User: The target is a DUF6036 domain-containing protein from Bacteroidota.

Target sequence: MNLFIEKHQGLLKELLLNKVDFIVIGGYSVIFHGYARSTGDVDLWLRPDNVNKLKLLDVLKQMNFDEEDILHIAELDFKKHIVFSMWDEPEKVDFLTRISMIEFEQADQRKIIADIDGVKIPFLHLNDLVLSKFNTGRLKDKADIEELQKIQKEKGSIT

Starting minibinder sequence: NKKRKGAKEWIRIIIDLIDGFSVVFVFKAKDFLSMLPRIVEFASPAKKVKFKGRNMTEEEQEEHKRMIKEEVKEEYGVDVEVVDEQ

Modelled complex:
């Protein structure tokens, strides 16, 4: 499966090697679960604690991210709801510590680990993905919910 | 100093939500348009946005603050206050 471009695959591999706790959410998780559509940025949900922050900062340093960019992230308290981004379009990655309706620890217990080109990548569970989209009210999320719920039915029962 | 060579323009946005929690956005100023939909989603119900530009001129900051107000008004029909973060 060729879900991620090389630059994103490399980042995900480094995060995993350095034990940064994250879950792939958003459009790439929708595609992973079987709704083929276009998507934009990679969205990564980070465990909301400052130990995880320090691990992320080490990865960014190892990958030679600009020191001033790293400083801006270092100033954030990962225990709070934060959103930040790295890189530019079309390679942009969004990081966040909170999604709607679900706590990280609970989602982490249910996450789906998939082998994507030799890298074991954690994806948000299908049920959690659907739940997280109910609260947003966006038309795109409504379309995603409809298609994902069809997939949920197929996995739960066949008439 | 105002702007150093190689320094990137960064934006921090804080939105205090009506349930008492806050959301904080931090991103490069060049990513503003791509981040804007997510910002206005939270800004519309909150009606107040705190803005801080780093390595940005005063004119650049005011333009971005204006863009937030305009987008919330266009998408949601709501007037929001965008103030400087101290």
């Amino acid at each position: 499966m060729n879900l991620f471009i090389e630059k994103h695959q490399g980042l995900l591999k480094e995060l995993l090697l350095n034990k940064v706790d994250f879950i792939v959410i958003g459009g790439y998780s929708v595609i992973f679960h079987g709704y083929a559509r276009s998507t934009g940025d990679v969205d990564l949900w980070l465990r909301p604690d400052n130990v995880n922050k320090l691990k992320l900062l080490d990865v960014l340093k190892q990958m030679n991210f600009d020191e001033e960019d790293i400083l801006h992230i270092a100033e954030l308290d990962f225990k709070k709801h934060i959103v930040f981004s790295m890189w530019d379009e079309p390679e942009k990655v969004d990081f966040l510590t909170r999604i709607s309706m679900i706590e990280f620890e609970q989602a982490d217990q249910r996450k789906i680990i998939a082998d994507i080109d030799g890298v074991k990548i954690p994806f948000l569970h299908l049920n959690d993905l659907v739940l997280s989209k109910f609260n947003t009210g966006r038309l795109k999320d409504k379309a995603d919910i409809e298609e994902l719920q069809k997939i949920q039915k197929e996995k739960g029962s066949i008439t | 100093n105002k702007k150093r060579k190689g320094a990137k323009e960064w934006i921090r946005i804080i939105i205090d939500l009506i349930d008492g929690f806050s959301v904080v956005f931090v991103f490069k100023a060049k990513d503003f348009l791509s981040m804007l939909p997510r910002i206005v989603e939270f800004a519309s119900p909150a009606k107040k946005v705190k803005f801080k530009g780093r390595n940005m001129t005063e004119e650049e900051q005011e333009e971005h603050k204006r863009m937030i107000k305009e987008e919330v008004k266009e998408e949601y029909g709501v007037d929001v206050e965008v103030v400087d973060e101290q």

Model: All structures and outcomes here are computed predictions, with no experimental check behind them.

User: What does V24N do to the binder?

Model: It is predicted to weaken binding, so the starting design remains the parent sequence. Val24, in the binder's second strand, forms backbone hydrogen bonds with the target's His81 and Val83. Asn24 keeps them, and the binder's Glu41 gains a salt bridge to the target's Arg138, so the contacts don't explain the drop. Asparagine may simply support a strand less well than the β-branched valine.

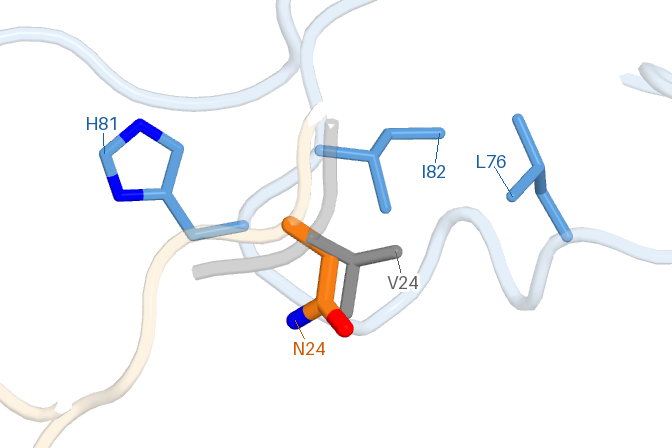
V24N, with the old side chain in gray, the new one in orange and the target's Leu76, His81 and Ile82 in blue. Dashes in these pictures mark polar contacts in a single prediction; the discussion ignores those that don't recur across predictions.

User: What about W10K?

Model: Computed binding goes down, and Trp10 stays. From the binder's first strand, it lies against Asp69 and His72 in a target helix and hydrogen bonds to Asp69. Lys10 offers only a salt bridge to Asp69, while the binder's Lys8 and Met35 lose their contacts with the target's Asp69 and Val83, respectively. A charge pair apparently cannot replace the broad ring's packing.

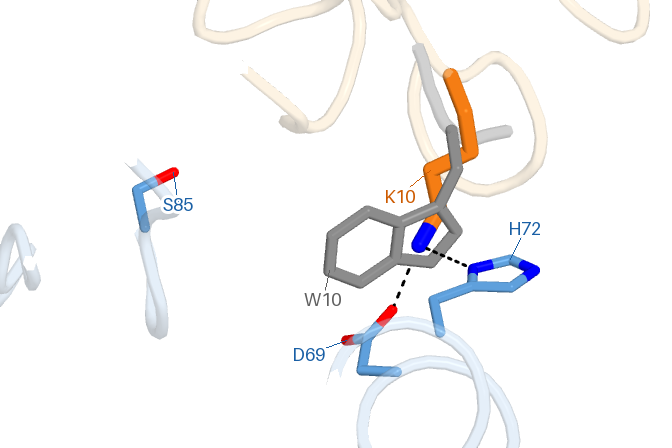
W10K beside the target's Asp69, His72 and Ser85.

User: How does F21D fare?

Model: It scores far above the parent sequence and is carried forward. Phe21, in the binder's second strand, only grazes the target's Arg98, whereas Asp21 forms a salt bridge with it. Trading an underused hydrophobic ring for a complementary charge probably explains the gain. It comes even though the binder's Lys8 stops packing against the target's Asp69, and the binder's Asp31 loses a hydrogen bond to the target's Ser85.

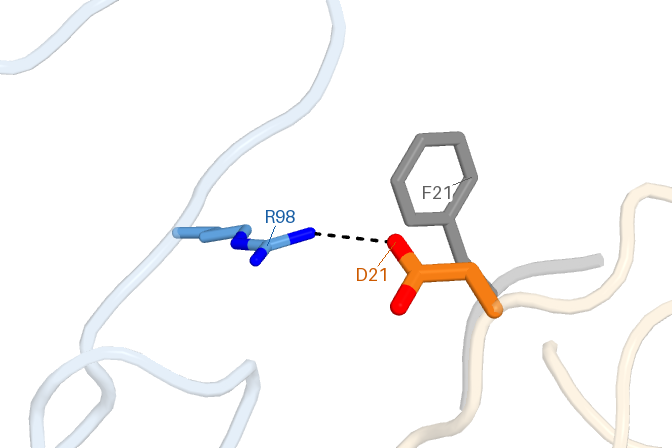
F21D beside the target's Arg98.

User: What happens with W10R?

Model: Computed binding is about unchanged, so the mutation is not kept. In this parent sequence, Trp10 rests against the target's Asp69 and His72 and hydrogen bonds to His72. Arg10 forms salt bridges with the target's Asp66, Glu68 and Asp69 and lies along Glu68 and His72. Unlike lysine, it preserves some packing on the helix, which may be why it holds level here.

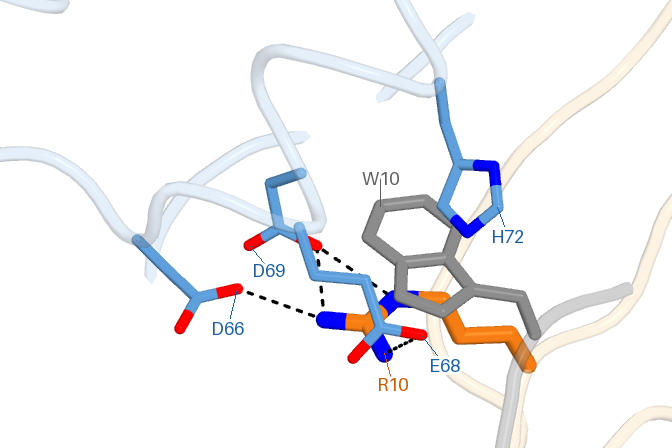
W10R with the target's Asp66, Glu68, Asp69 and His72.

User: And V23L?

Model: This step underperforms in silico and is set aside. Val23, in the binder's second strand, sits against the target's His81. Leu23 keeps that contact and also reaches the target's Ile82, so extra contact alone is no guarantee of improvement. The compact, β-branched valine may fit better where the two proteins' strands pair.

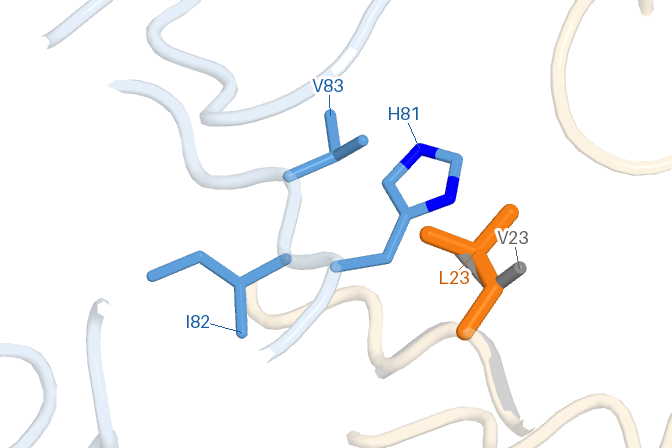
V23L with the target's His81, Ile82 and Val83.

User: What does V23H do at the same position?

Model: It is expected to be a far weaker binder, so Val23 stays. His23 still touches the target's His81 and adds a hydrogen bond to it, which leaves the loss unexplained by the contacts. As with leucine, a larger side chain with less preference for a strand may disturb the pairing, and a polar ring could also be costly to bury.

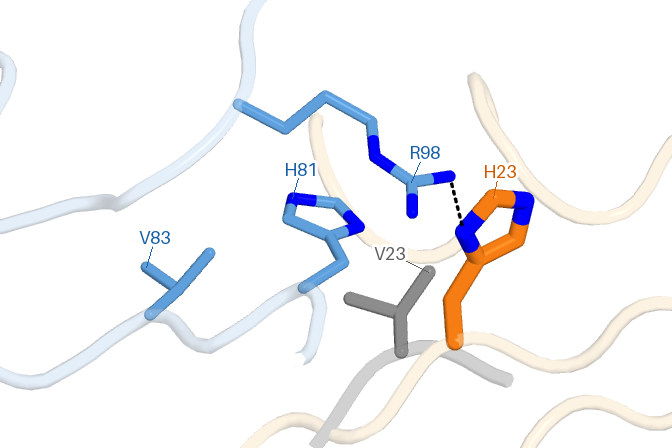
V23H with the target's His81, Val83 and Arg98.

User: How does R54I compare?

Model: It outperforms the parent sequence in silico and is kept alongside F21D. Arg54, in the binder's third strand, makes only glancing contact with the target's His72, while Ile54 settles against it. The binder's Lys8 also regains its packing on the target's Asp69. A compact hydrophobic group seems to suit the histidine ring better than a long, flexible, charged one.

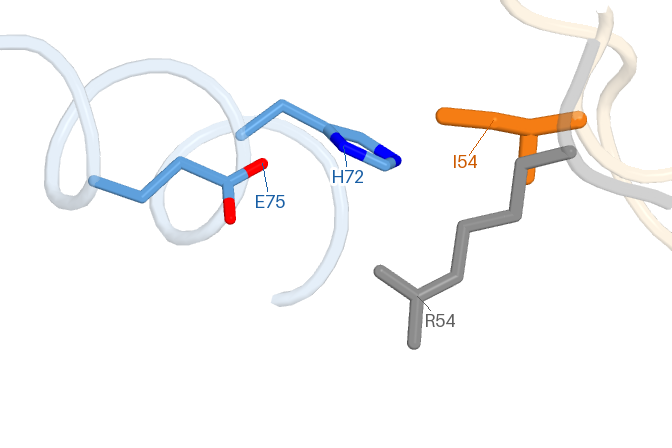
R54I beside the target's His72 and Glu75.

User: What is the effect of F42M?

Model: It scores about level with the parent sequence, which keeps Phe42. This residue in the binder's first helix leans on the target's His81, and Met42 does the same, although the binder's Lys8 no longer packs against the target's Asp69. An aromatic ring does not appear essential here.

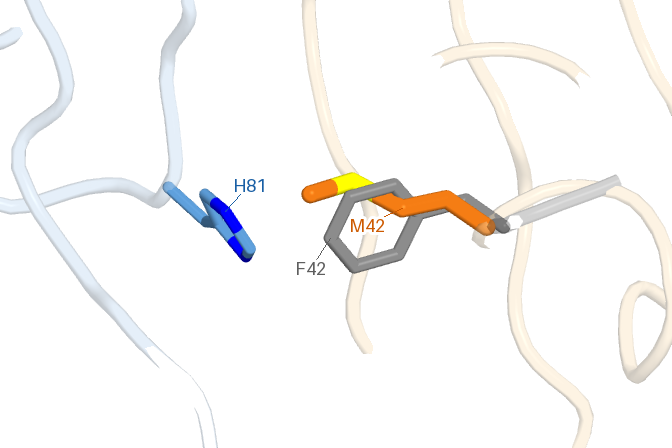
F42M beside the target's His81.

User: And F25S?

Model: Computed binding goes down sharply, and the mutation is dropped. Phe25, in the binder's second strand, covers the target's Val83, which the small, polar Ser25 scarcely reaches. Packing between the binder's Lys8 and the target's Asp69 is also lost, but F42M loses that with little effect. The likelier cause is the missing hydrophobic cover over the paired strands.

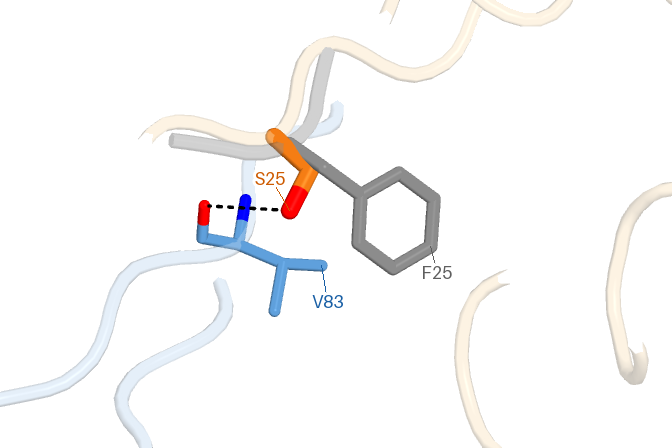
F25S beside the target's Val83.

User: What does W10R do now that the parent sequence has Ile54?

Model: Here it is predicted to weaken binding, so Trp10 is retained. Arg10 again replaces the ring's packing on the target's Asp69 and His72 with salt bridges to Asp66, Glu68 and Asp69 and packing on Glu68 and His72. The binder's Lys8 stops packing against the target's Asp69, and a close approach of like charges between the binder's Asp31 and the target's Asp88 disappears. Because the same mutation is neutral with Arg54, tryptophan and Ile54 may work together around the target's His72.

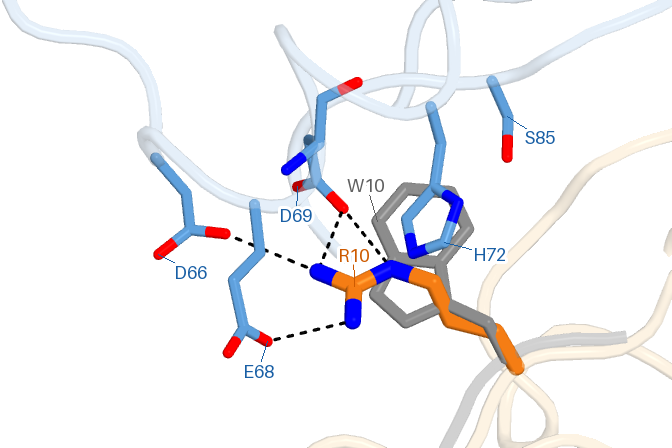
W10R with the target's Asp66, Glu68, Asp69, His72 and Ser85.

User: How does D31V turn out?

Model: Computed binding goes up, and the mutation joins the parent sequence. Asp31, in a binder loop, rests against the target's Lys92 but puts its negative charge near the target's Asp88. Val31 keeps the Lys92 contact without that repulsion, which plausibly accounts for the gain. The binder's Trp10 also picks up a hydrogen bond to the target's Asp69.

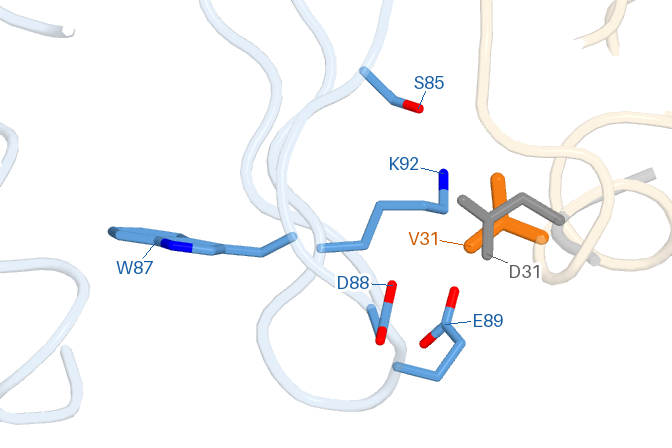
D31V among the target's Ser85, Trp87, Asp88, Glu89 and Lys92.

User: What about S22P?

Model: Predicted binding hardly moves, and Ser22 stays. At this position in the binder's second strand, serine and proline alike only brush the target's His81. The binder's neighboring Asp21 gains packing against the target's Arg98, with no evident benefit.

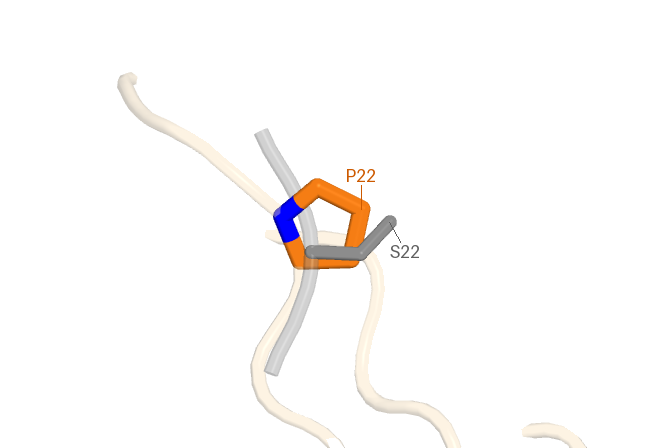
S22P, with no target residue close enough to be drawn.

User: What does K48L do?

Model: It performs much like the parent sequence in silico and is not adopted. Position 48 lies in the binder's third strand, where neither lysine nor leucine makes lasting contact with the target. That is probably why removing the charge matters so little.

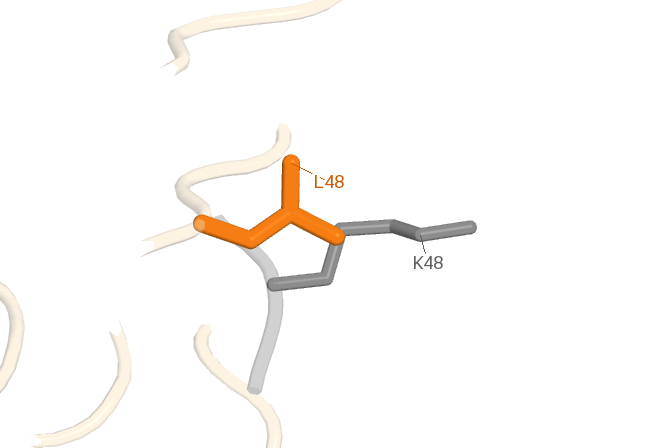
K48L, with no target residue near enough to show.

User: How does F42L fare?

Model: Computed binding holds about steady, so Phe42 remains. Leu42 gives up the ring's contact with the target's His81. Elsewhere, the binder's Glu41 comes to rest on the target's Thr136, and the binder's Trp10 loses its hydrogen bond to the target's Asp69. Either these shifts offset each other or the His81 contact from this position contributes little.

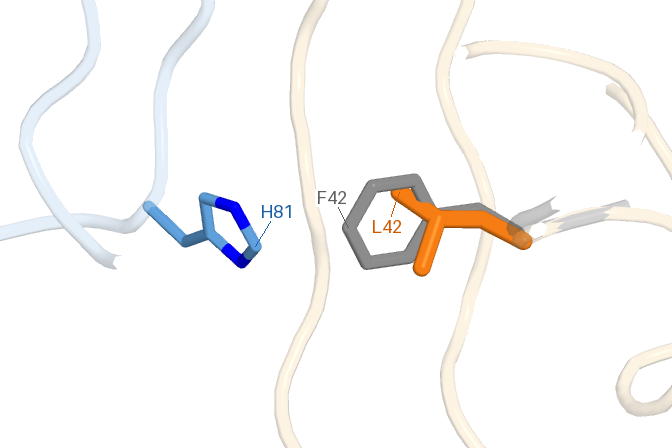
F42L beside the target's His81.

User: And F42H?

Model: This step scores on a par with the parent sequence and is not carried forward. His42 only skims the target's His81, where Phe42 packs against it, and the binder's Glu41 again meets the target's Thr136. Together with methionine and leucine, this suggests that position 42 is tolerant.

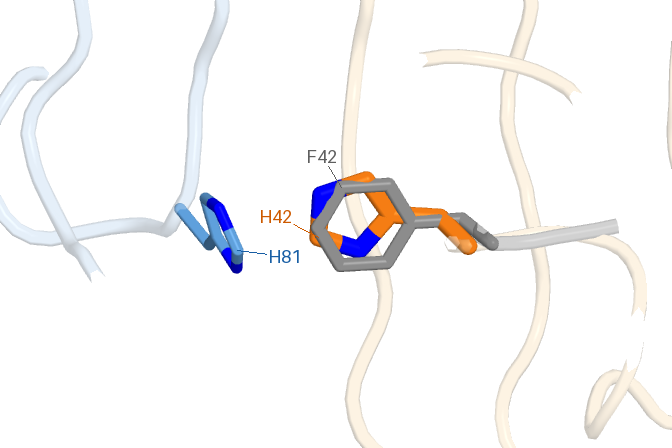
F42H beside the target's His81.

User: What happens with K30N?

Model: It is expected to bind about as well as the parent sequence, which keeps Lys30. That binder loop residue lies against the target's Asp88 and forms a salt bridge with it, while Asn30 makes a hydrogen bond instead. The binder's Met35 and Glu41 gain packing on the target's Asp94 and Thr136, respectively. These contacts may make up for the lost charge pair.

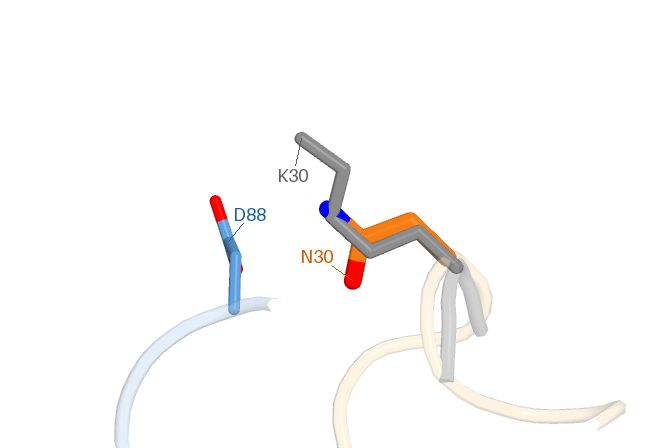
K30N beside the target's Asp88.

User: Which design is best overall?

Model: The one carrying F21D/D31V/R54I. It is expected to be a far stronger binder than the starting design, and its interface is modelled with confidence.

Final sequence: NKKRKGAKEWIRIIIDLIDGDSVVFVFKAKVFLSMLPRIVEFASPAKKVKFKGINMTEEEQEEHKRMIKEEVKEEYGVDVEVVDEQ

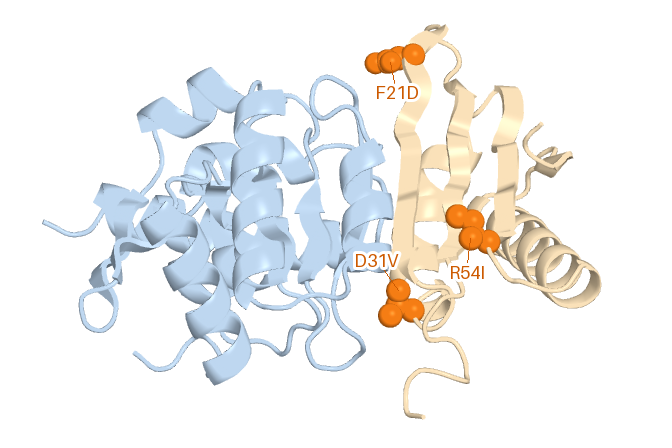
The whole final complex, with the target in pale blue, the binder in pale orange and the side chains changed by F21D/D31V/R54I as orange spheres.

User: What does this target want from a binder?

Model: The predictions favor a binder strand that pairs with the target's backbone, with the binder's Val24 and Val26 hydrogen bonding along the target's His81, Val83 and Ser85. On that binder strand they favor β-branched valines at 23 and 24, a large hydrophobic residue such as Phe25 over the target's Val83, and an acidic residue at 21 facing the target's Arg98.

On the target helix, they favor covering His72 with the binder's Trp10 and a hydrophobic residue such as Ile54. Near the target's Asp88 and Lys92, they favor an uncharged residue such as valine at binder position 31. The final model also pairs the binder's Lys28 with the target's Asp69 and Asp88, the binder's Arg38 with the target's Asp43 and Asp94, and the binder's Glu41 with the target's Arg138, though no step tests those binder residues.

Binder positions 22, 30, 42 and 48 tolerate the mutations tried. The predictions argue against a small polar residue at 25, leucine or histidine at 23, asparagine at 24, a basic residue in place of Trp10, and a negative charge beside the target's Asp88.